Side-chain swaps in a minibinder against a lipoyl-binding domain

The target was a lipoyl-binding domain-containing protein from Planctomycetia.

Target sequence: MFYELNGQPRDVNVLDRALEPREVTRTKADPSDPLQVAAPMPGLVVNVAVQAGDRVGRGQKLLTMEAMKMETTLYAELEGRIAELFVKPGTQVQTGELVLRMERIAEEASAPAK

Starting binder sequence: SPSRRRREELLRELRELMEFGRYLLELRRRRGEGAFLQYFPMFLLHVRAFMRRMEEMMREEYRRRQ

The predicted pose of the binder on its target:
């Protein structure tokens, strides 16, 4: 058998017994886009230090998570605004899952007026 | 058994470490060496913690056989 045919149904049932599945509907981040912040490993979100609409600077703390009994902090890679949060304290995440999305500030700088 | 349960947990942790390593390699390919090096020390800390847990299990197995 080659590596993986697009998820052969015959073998799926064994996975349910080996590992309790997580909710798999969460979107994976695009690793080439620094505005898409992802979990670097499986873990539990402990604290979210920002909310949607917040302006953040490069290096600002975004959230903390616990992975393998160690605390891990995620930081903004660049200046921007928090566009969307996908997690809250208590959310379990997998490697590469999108935890929040940022947007560049320049996109809103001159459009506040109405 | 406790021993089987402990071994299954360590195998799961090993799989998670492999996923982490794979993610770091993808990150390096997509965003460059700097992004990889930002997380690599954290990866090494997790490997070290895993090795300690493996050693603890091996000591407990040895003691049970004495």
């Amino acid at each position: 058998m080659f590596y993986e045919l697009n998820g052969q149904p015959r073998d799926v049932n064994v996975l349910d017994r080996a590992l309790e599945p997580r909710e798999v509907t969460r979107t994976k981040a695009d690793p080439s886009d620094p505005l898409q912040v992802a979990a670097p490993m499986p873990g539990l979100v402990v604290n979210v230090a920002v909310q949607a609409g917040d302006r953040v600077g490069r290096g600002q703390k975004l959230l903390t998570m616990e992975a393998m009994k160690m605390e891990t902090t995620l930081y903004a890679e660049l200046e921007g605004r928090i566009a969307e949060l996908f997690v809250k304290p208590g959310t379990q995440v997998q490697t590469g899952e999108l935890v929040l999305r940022m947007e560049r500030i320049a996109e809103e700088a001159s459009a506040p007026a109405k | 058994s406790p021993s089987r349960r402990r071994r299954e947990e360590l195998l799961r942790e090993l799989r998670e470490l492999m996923e982490f390593g794979r993610y770091l390699l993808e990150l390096r390919r997509r965003r460059g060496e700097g992004a990889f090096l930002q997380y690599f020390p954290m990866f090494l800390l997790h490997v070290r913690a895993f090795m300690r847990r493996m050693e603890e299990m091996m000591r407990e197995e040895y003691r049970r056989r004495q």

All structures and changes in binding described here came from prediction, and none from experiment.

The first design, p.Leu17Ala + p.Phe50Tyr, ranked level with its parent, the starting binder. Leu17, on the binder's first helix, lay against the target's Met68, and the smaller alanine still reached it. Phe50, on the second helix, only grazed that methionine, and tyrosine found no lasting contact. Neither original side chain seemed essential, and the parent stayed.

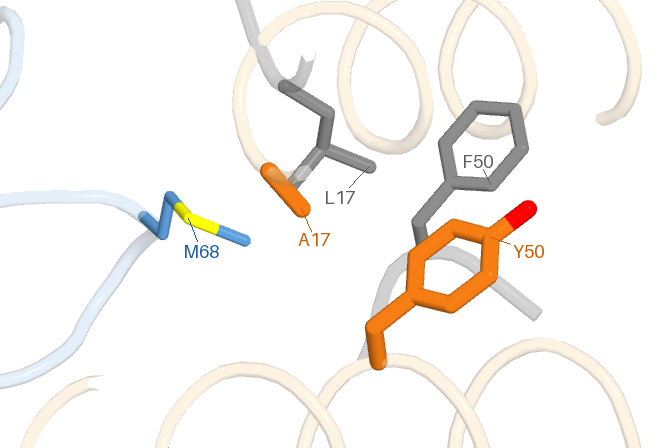
The p.Leu17Ala + p.Phe50Tyr swaps beside target Met68, with old side chains in gray, new ones in orange and target residues in blue. These views use one predicted model apiece and draw its polar contacts as dashes; a bond that most other predictions lack is treated as absent in the text.

With p.Glu19Asp + p.Arg31Lys, the design ranked worse and could not be placed reliably on the target. On the first helix, Glu19 had only brushed target Pro42 and Thr95. Arg31 had done much more, lying along the target's Pro31, Ser32 and Pro34, hydrogen bonding to the Pro31 backbone and forming a salt bridge with Glu77. Lysine keeps the charge but lacks arginine's broad, flat hydrogen-bonding group. That was a plausible cause, although the paired swap left it unproven.

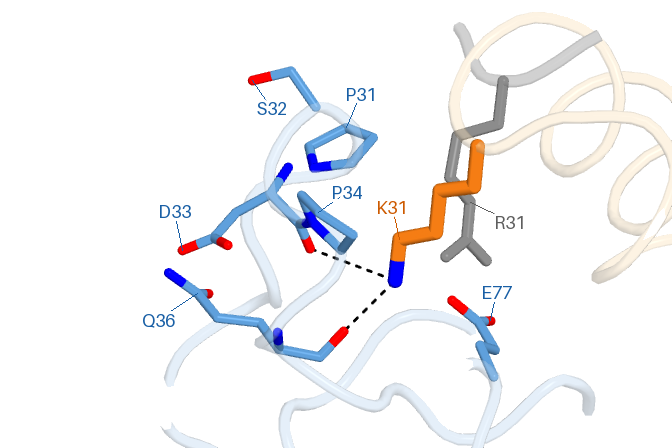
The p.Arg31Lys swap near target Pro31, Ser32, Pro34 and Glu77.

The swap p.Tyr23Glu gave a design expected to be a weaker binder. Tyr23, on the first helix, had rested against the target's loop residues Pro40, Thr95 and Gly96, and with glutamate the predicted complex became uncertain. An aromatic ring can cover proline and exposed backbone, whereas a carboxylate prefers water. Losing that cover probably explained the drop.

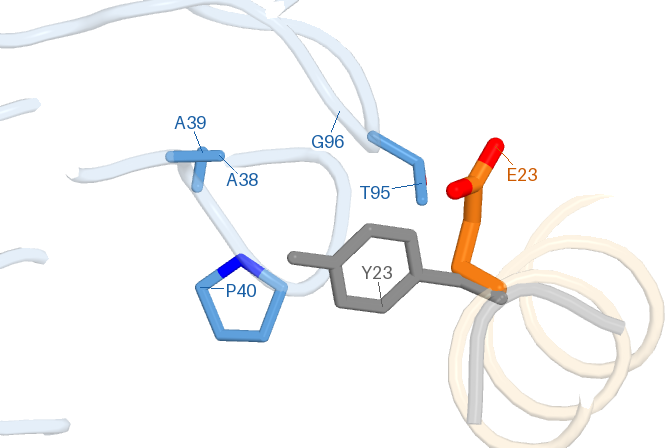
The p.Tyr23Glu variant laid onto the parent's pose, near target Pro40, Thr95 and Gly96.

The design carrying p.Arg31Asn + p.Leu45Val ranked below the parent, with no dependable binding arrangement. Asparagine is short and neutral, so it could not reproduce Arg31's salt bridge to target Glu77. Leu45, on the second helix, had made only glancing contact with target Met70, which made the arginine the likelier loss.

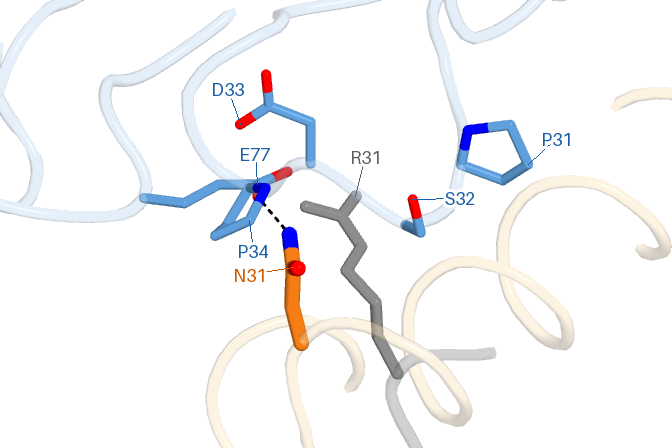
The p.Arg31Asn swap near target Pro31, Pro34 and Glu77.

Combining p.Glu19Met + p.Phe20Tyr produced a weaker expected binder whose position on the target was unclear. Phe20, on the first helix, had sat against target Pro40 and Met41, a nonpolar patch where tyrosine's added hydroxyl might lack room or a partner. Methionine at binder position 19 also removed a charge near target Thr95, and the two effects could not be separated.

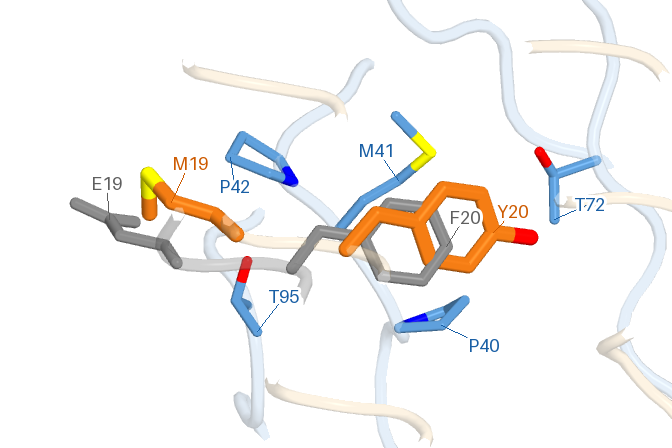
The p.Glu19Met + p.Phe20Tyr swaps near target Pro40, Met41, Pro42 and Thr95.

For p.Arg30Leu + p.Leu45Tyr, the ranking was essentially unchanged. Leucine met target Pro31 and Ser32 just as Arg30 had from the first helix, suggesting that this contact did not require a charge. Tyr45 leaned more fully on target Met70 than the leucine had, but the pair brought no net gain and was not kept.

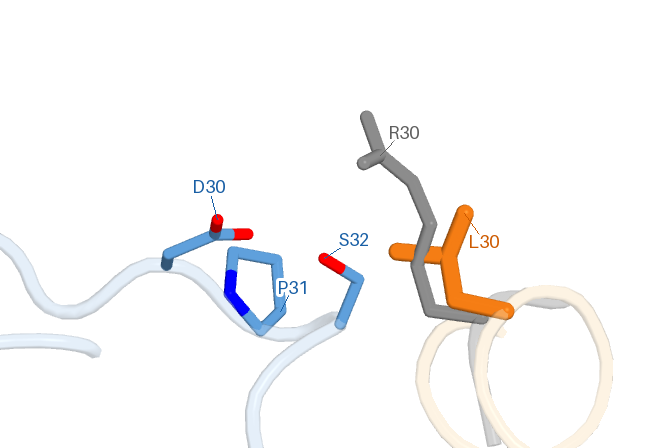
The p.Arg30Leu swap beside target Asp30, Pro31 and Ser32.

The pair p.Tyr23Glu + p.Arg53Lys ranked worse, and the model could not settle on a placement. Arg53, on the second helix, had been only loosely in touch with target Met68. Removing the Tyr23 ring from target Pro40 had already lowered the ranking by itself, so this design revealed little about the lysine.

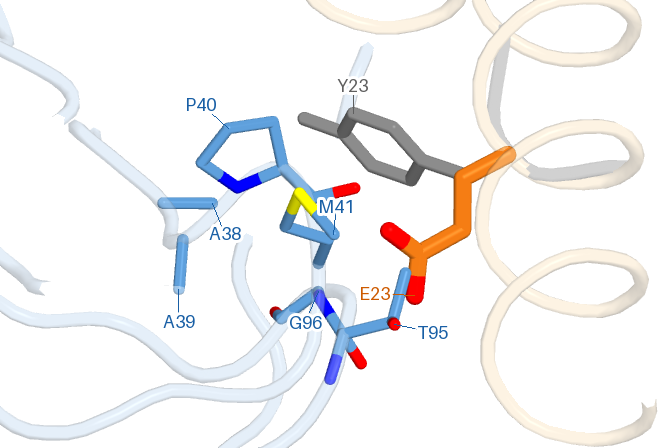
The p.Tyr23Glu swap laid onto the parent's pose, near target Pro40, Thr95 and Gly96.

With p.Glu16Phe + p.Arg31Asn, the design was expected to bind more weakly, and its docking was uncertain. Glu16, on the first helix, had lain against target Pro42. A ring might suit a proline neighbor, but it could also crowd the site. Its effect was obscured because asparagine again took away the arginine that paired with target Glu77.

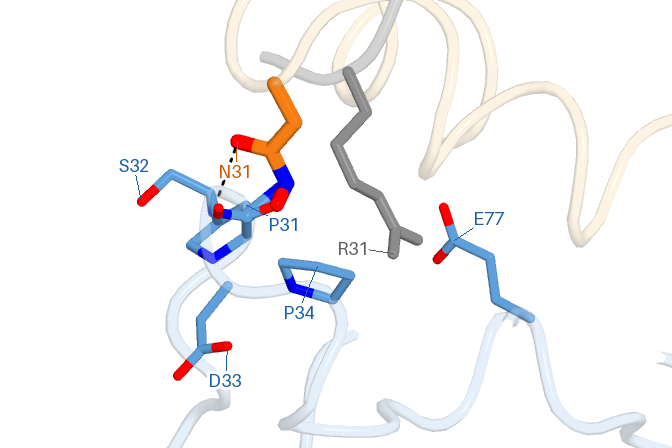
The p.Arg31Asn swap beside target Pro31, Ser32, Pro34 and Glu77.

The design with p.Glu19Lys + p.His46Lys ranked lower than the parent and yielded no trustworthy complex. His46, on the second helix, had nestled among target Met41, Met68 and Met70 and hydrogen bonded to the backbone of Ala67. A charged lysine would probably be costly to bury among methionines, although the charge reversal at binder position 19 may also have contributed.

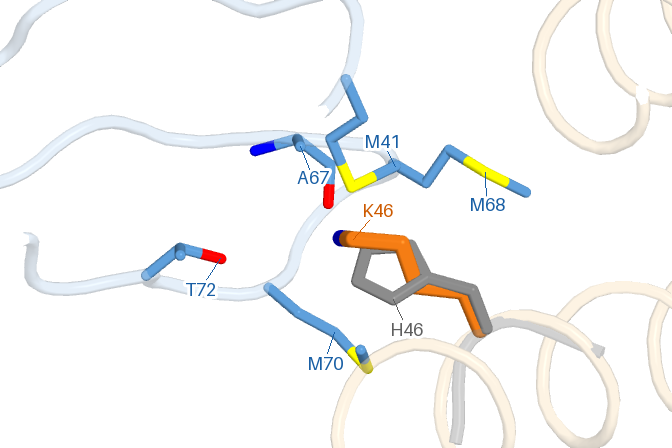
The p.His46Lys swap laid onto the parent's pose, among target Met41, Ala67, Met68 and Met70.

The swap p.Glu13Gln ranked better and gave a new parent. Glu13, on the first helix, had only skimmed target Met68, whereas glutamine settled against it. The two side chains are almost the same size, so the likely advantage was that a neutral amide sits more easily than a carboxylate beside a nonpolar group.

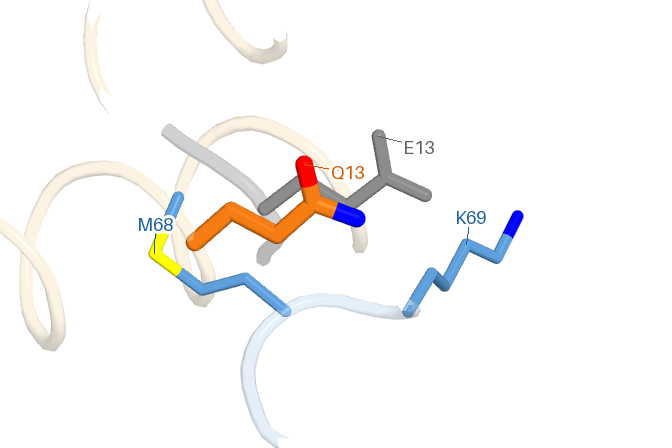
The p.Glu13Gln swap beside target Met68 and Lys69.

Adding p.Arg30Lys + p.Leu45Glu made a stronger expected binder, and both swaps were carried forward. Lys30 kept the arginine's contacts with target Pro31 and Ser32, while Glu45 stayed as marginal to target Met70 as leucine had been. Elsewhere, the binder's Tyr39 picked up a contact with target Leu74. A small shift in fit was possible, but the contacts did not clearly explain the gain or assign it to either swap.

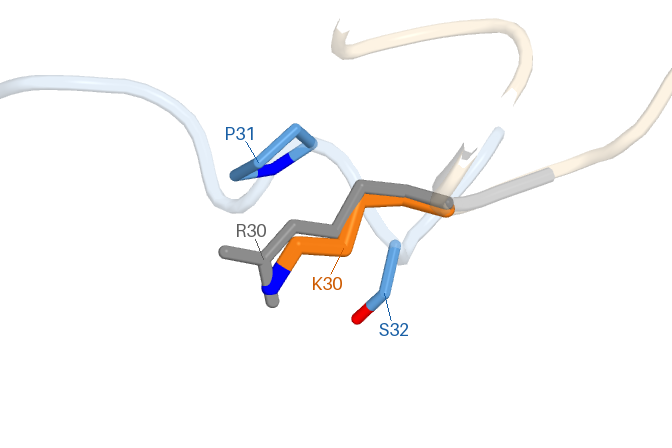
The p.Arg30Lys swap beside target Pro31 and Ser32.

The combination p.Glu16Phe + p.Arg31Trp ranked far worse and had no well-defined placement. In this parent, Arg31 ran along the target loop from Pro31 to Pro34, hydrogen bonded to the backbones of Pro31 and Asp33, and paired with Glu77. Tryptophan offers surface area but no positive charge, and its rigid rings were unlikely to reproduce that network. Phenylalanine in place of Glu16, beside target Pro42, may have added to the damage.

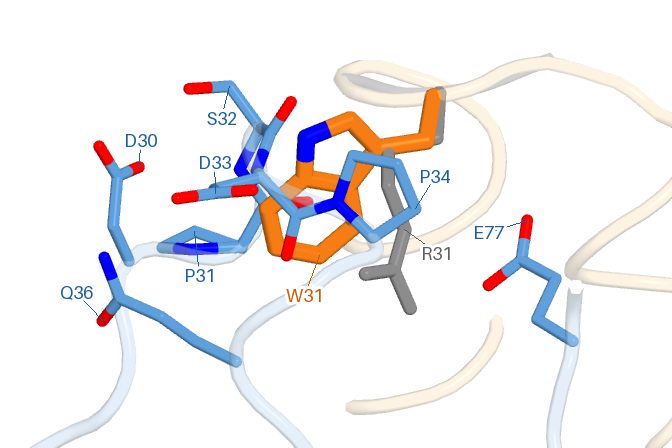
The p.Arg31Trp swap laid onto the parent's pose, near target Pro31, Asp33, Pro34 and Glu77.

With p.Gln38His, the design was expected to be a far stronger binder and became the parent. Gln38, on the second helix, had hydrogen bonded to the backbone of target Tyr75 and touched Glu77. Histidine preserved those interactions and also lay against Tyr75, a strand residue. Its ring apparently supplied a flat contact surface without giving up the hydrogen bond. The contact between binder Tyr39 and target Leu74 disappeared, so it was evidently dispensable.

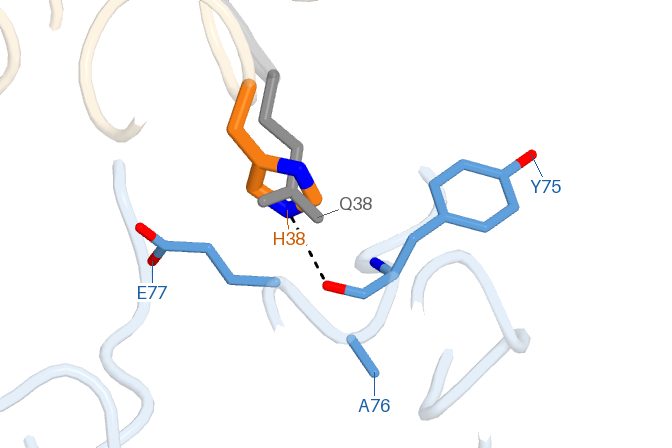
The p.Gln38His swap beside target Tyr75, Ala76 and Glu77.

The design p.Glu9Asp + p.Glu19Gln ranked about the same and was set aside. On the first helix, the shorter Asp9 retained the glutamate's salt bridge to target Lys69. Glu19 by now hydrogen bonded to target Thr95, and glutamine did so too, with less surface contact. Each replacement preserved the main polar interaction, which fitted the flat result.

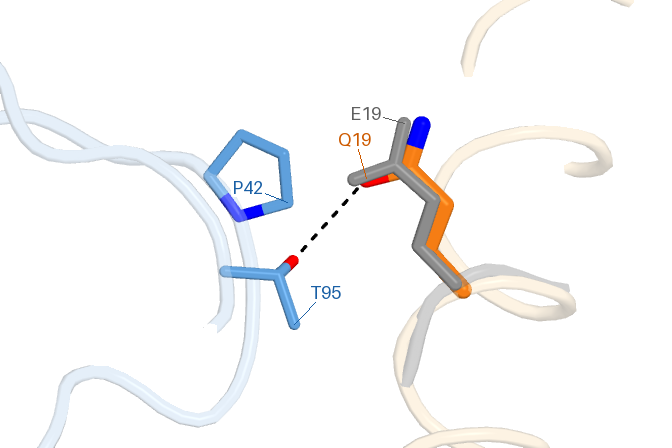
The p.Glu19Gln swap near target Pro42 and Thr95.

Alone, p.Glu19Gln also left the ranking much as it was. The hydrogen bond to target Thr95 again survived, suggesting that it needed a polar partner of suitable reach but not a negative charge. The parent kept its glutamate.

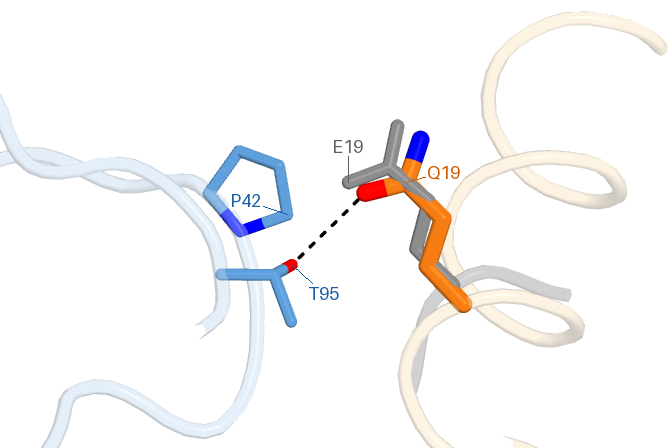
The single p.Glu19Gln swap with target Pro42 and Thr95.

The pair p.Glu19Gln + p.His46Val was expected to bind about as well as the parent and was not adopted. Gln19 held the bond to target Thr95 and touched Pro42. Valine retained His46's contacts with target Met41 and Met68, but gave up those with Met70 and Thr72, including a hydrogen bond to the threonine. At target Met68, binder Phe50 came into contact as Leu17 dropped away. Since Gln19 alone had been neutral, a small nonpolar residue seemed an even trade for histidine here.

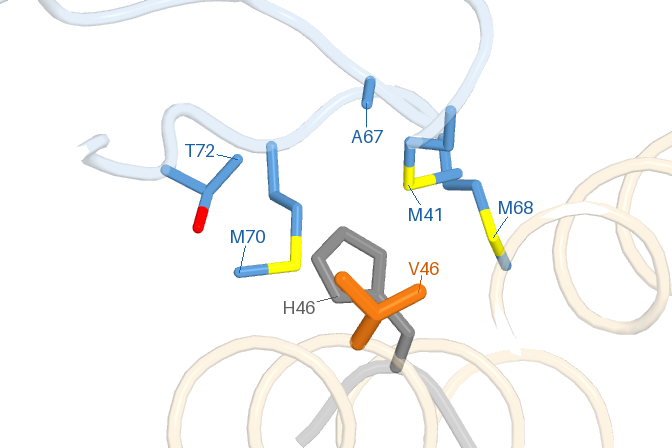
The p.His46Val swap near target Met41, Met68, Met70 and Thr72.

With p.His46Val + p.Arg53Asn, the design ranked better and replaced the parent. Valine again sat against target Met41 and Met68, and binder Leu17 again lost touch with Met68. The hydrogen bond from His46 to target Thr72 was gone, but binder Glu45 now made one instead. Asn53 kept the bond that Arg53 had formed to the target's Met68 backbone, using a shorter, less flexible side chain. Valine's earlier neutral showing hinted that asparagine or the combination mattered, but asparagine was never tested alone.

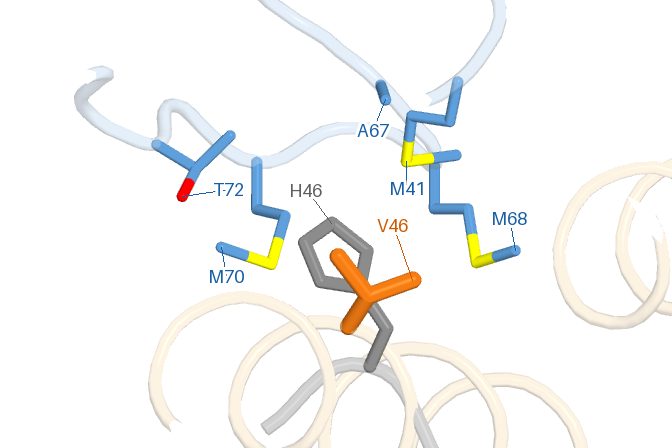
The p.His46Val swap among target Met41, Ala67, Met68 and Thr72.

The swap p.Glu16Gly made no appreciable difference to the ranking. Glu16 had rested on target Pro42, while glycine came only faintly into contact with Met41 and Pro42. The glutamate therefore seemed to contribute little. Glycine, which tends to loosen helices, was not carried forward.

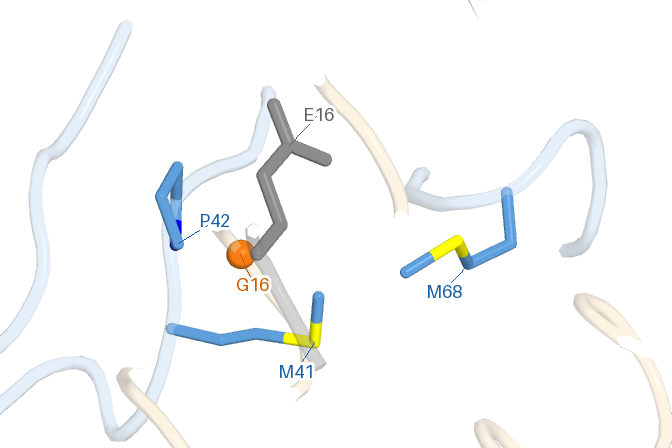
The p.Glu16Gly swap near target Met41, Pro42 and Met68.

With p.Glu26Arg, the design ranked alongside the parent, which was retained. Both side chains reached target Pro31 from the first helix. Indifference to a charge reversal suggested that the contact relied on the hydrocarbon stretch they share.

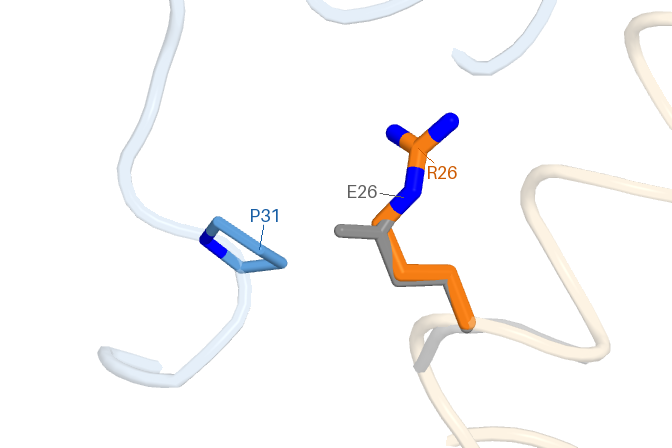
The p.Glu26Arg swap beside target Pro31.

The best design overall carried p.Glu13Gln + p.Arg30Lys + p.Gln38His + p.Leu45Glu + p.His46Val + p.Arg53Asn. It ranked far better than the starting binder, and its interface was predicted with confidence.

Final binder sequence: SPSRRRREELLRQLRELMEFGRYLLELRRKRGEGAFLHYFPMFLEVVRAFMRNMEEMMREEYRRRQ

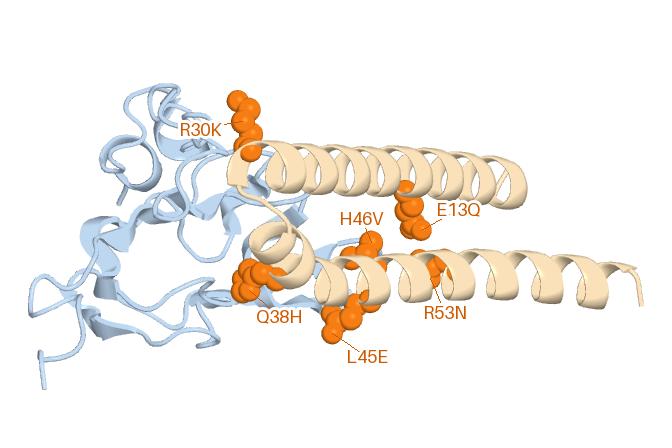
The whole final complex, with the target in pale blue, the binder in pale orange and side chains that differ from the start as orange spheres.

The predictions favored a binder that covered the target's Pro40 and Met41 with aromatic rings, supplied by Phe20 and Tyr23 and supported by Tyr39 and the binder's Met42. They also favored keeping binder Arg31 to span the target's Pro31 to Pro34 loop and Glu77. Every design without that arginine ranked worse, though each carried a second swap. The clearest gain came from histidine at binder position 38, which combined a backbone hydrogen bond with ring contact at target Tyr75.

Around target Met68, the preferred side chains were uncharged: Gln13, Val46, Phe50 and Asn53, with the asparagine bonding to the backbone. Polar residues at binder positions 19 and 45 served target Thr95 and Thr72, while positions 26 and 30 tolerated changes of charge. The predictions argued most directly against glutamate at binder position 23 and against replacing Arg31. On evidence from paired swaps only, they also discouraged phenylalanine at 16, tyrosine at 20 and lysine at 46.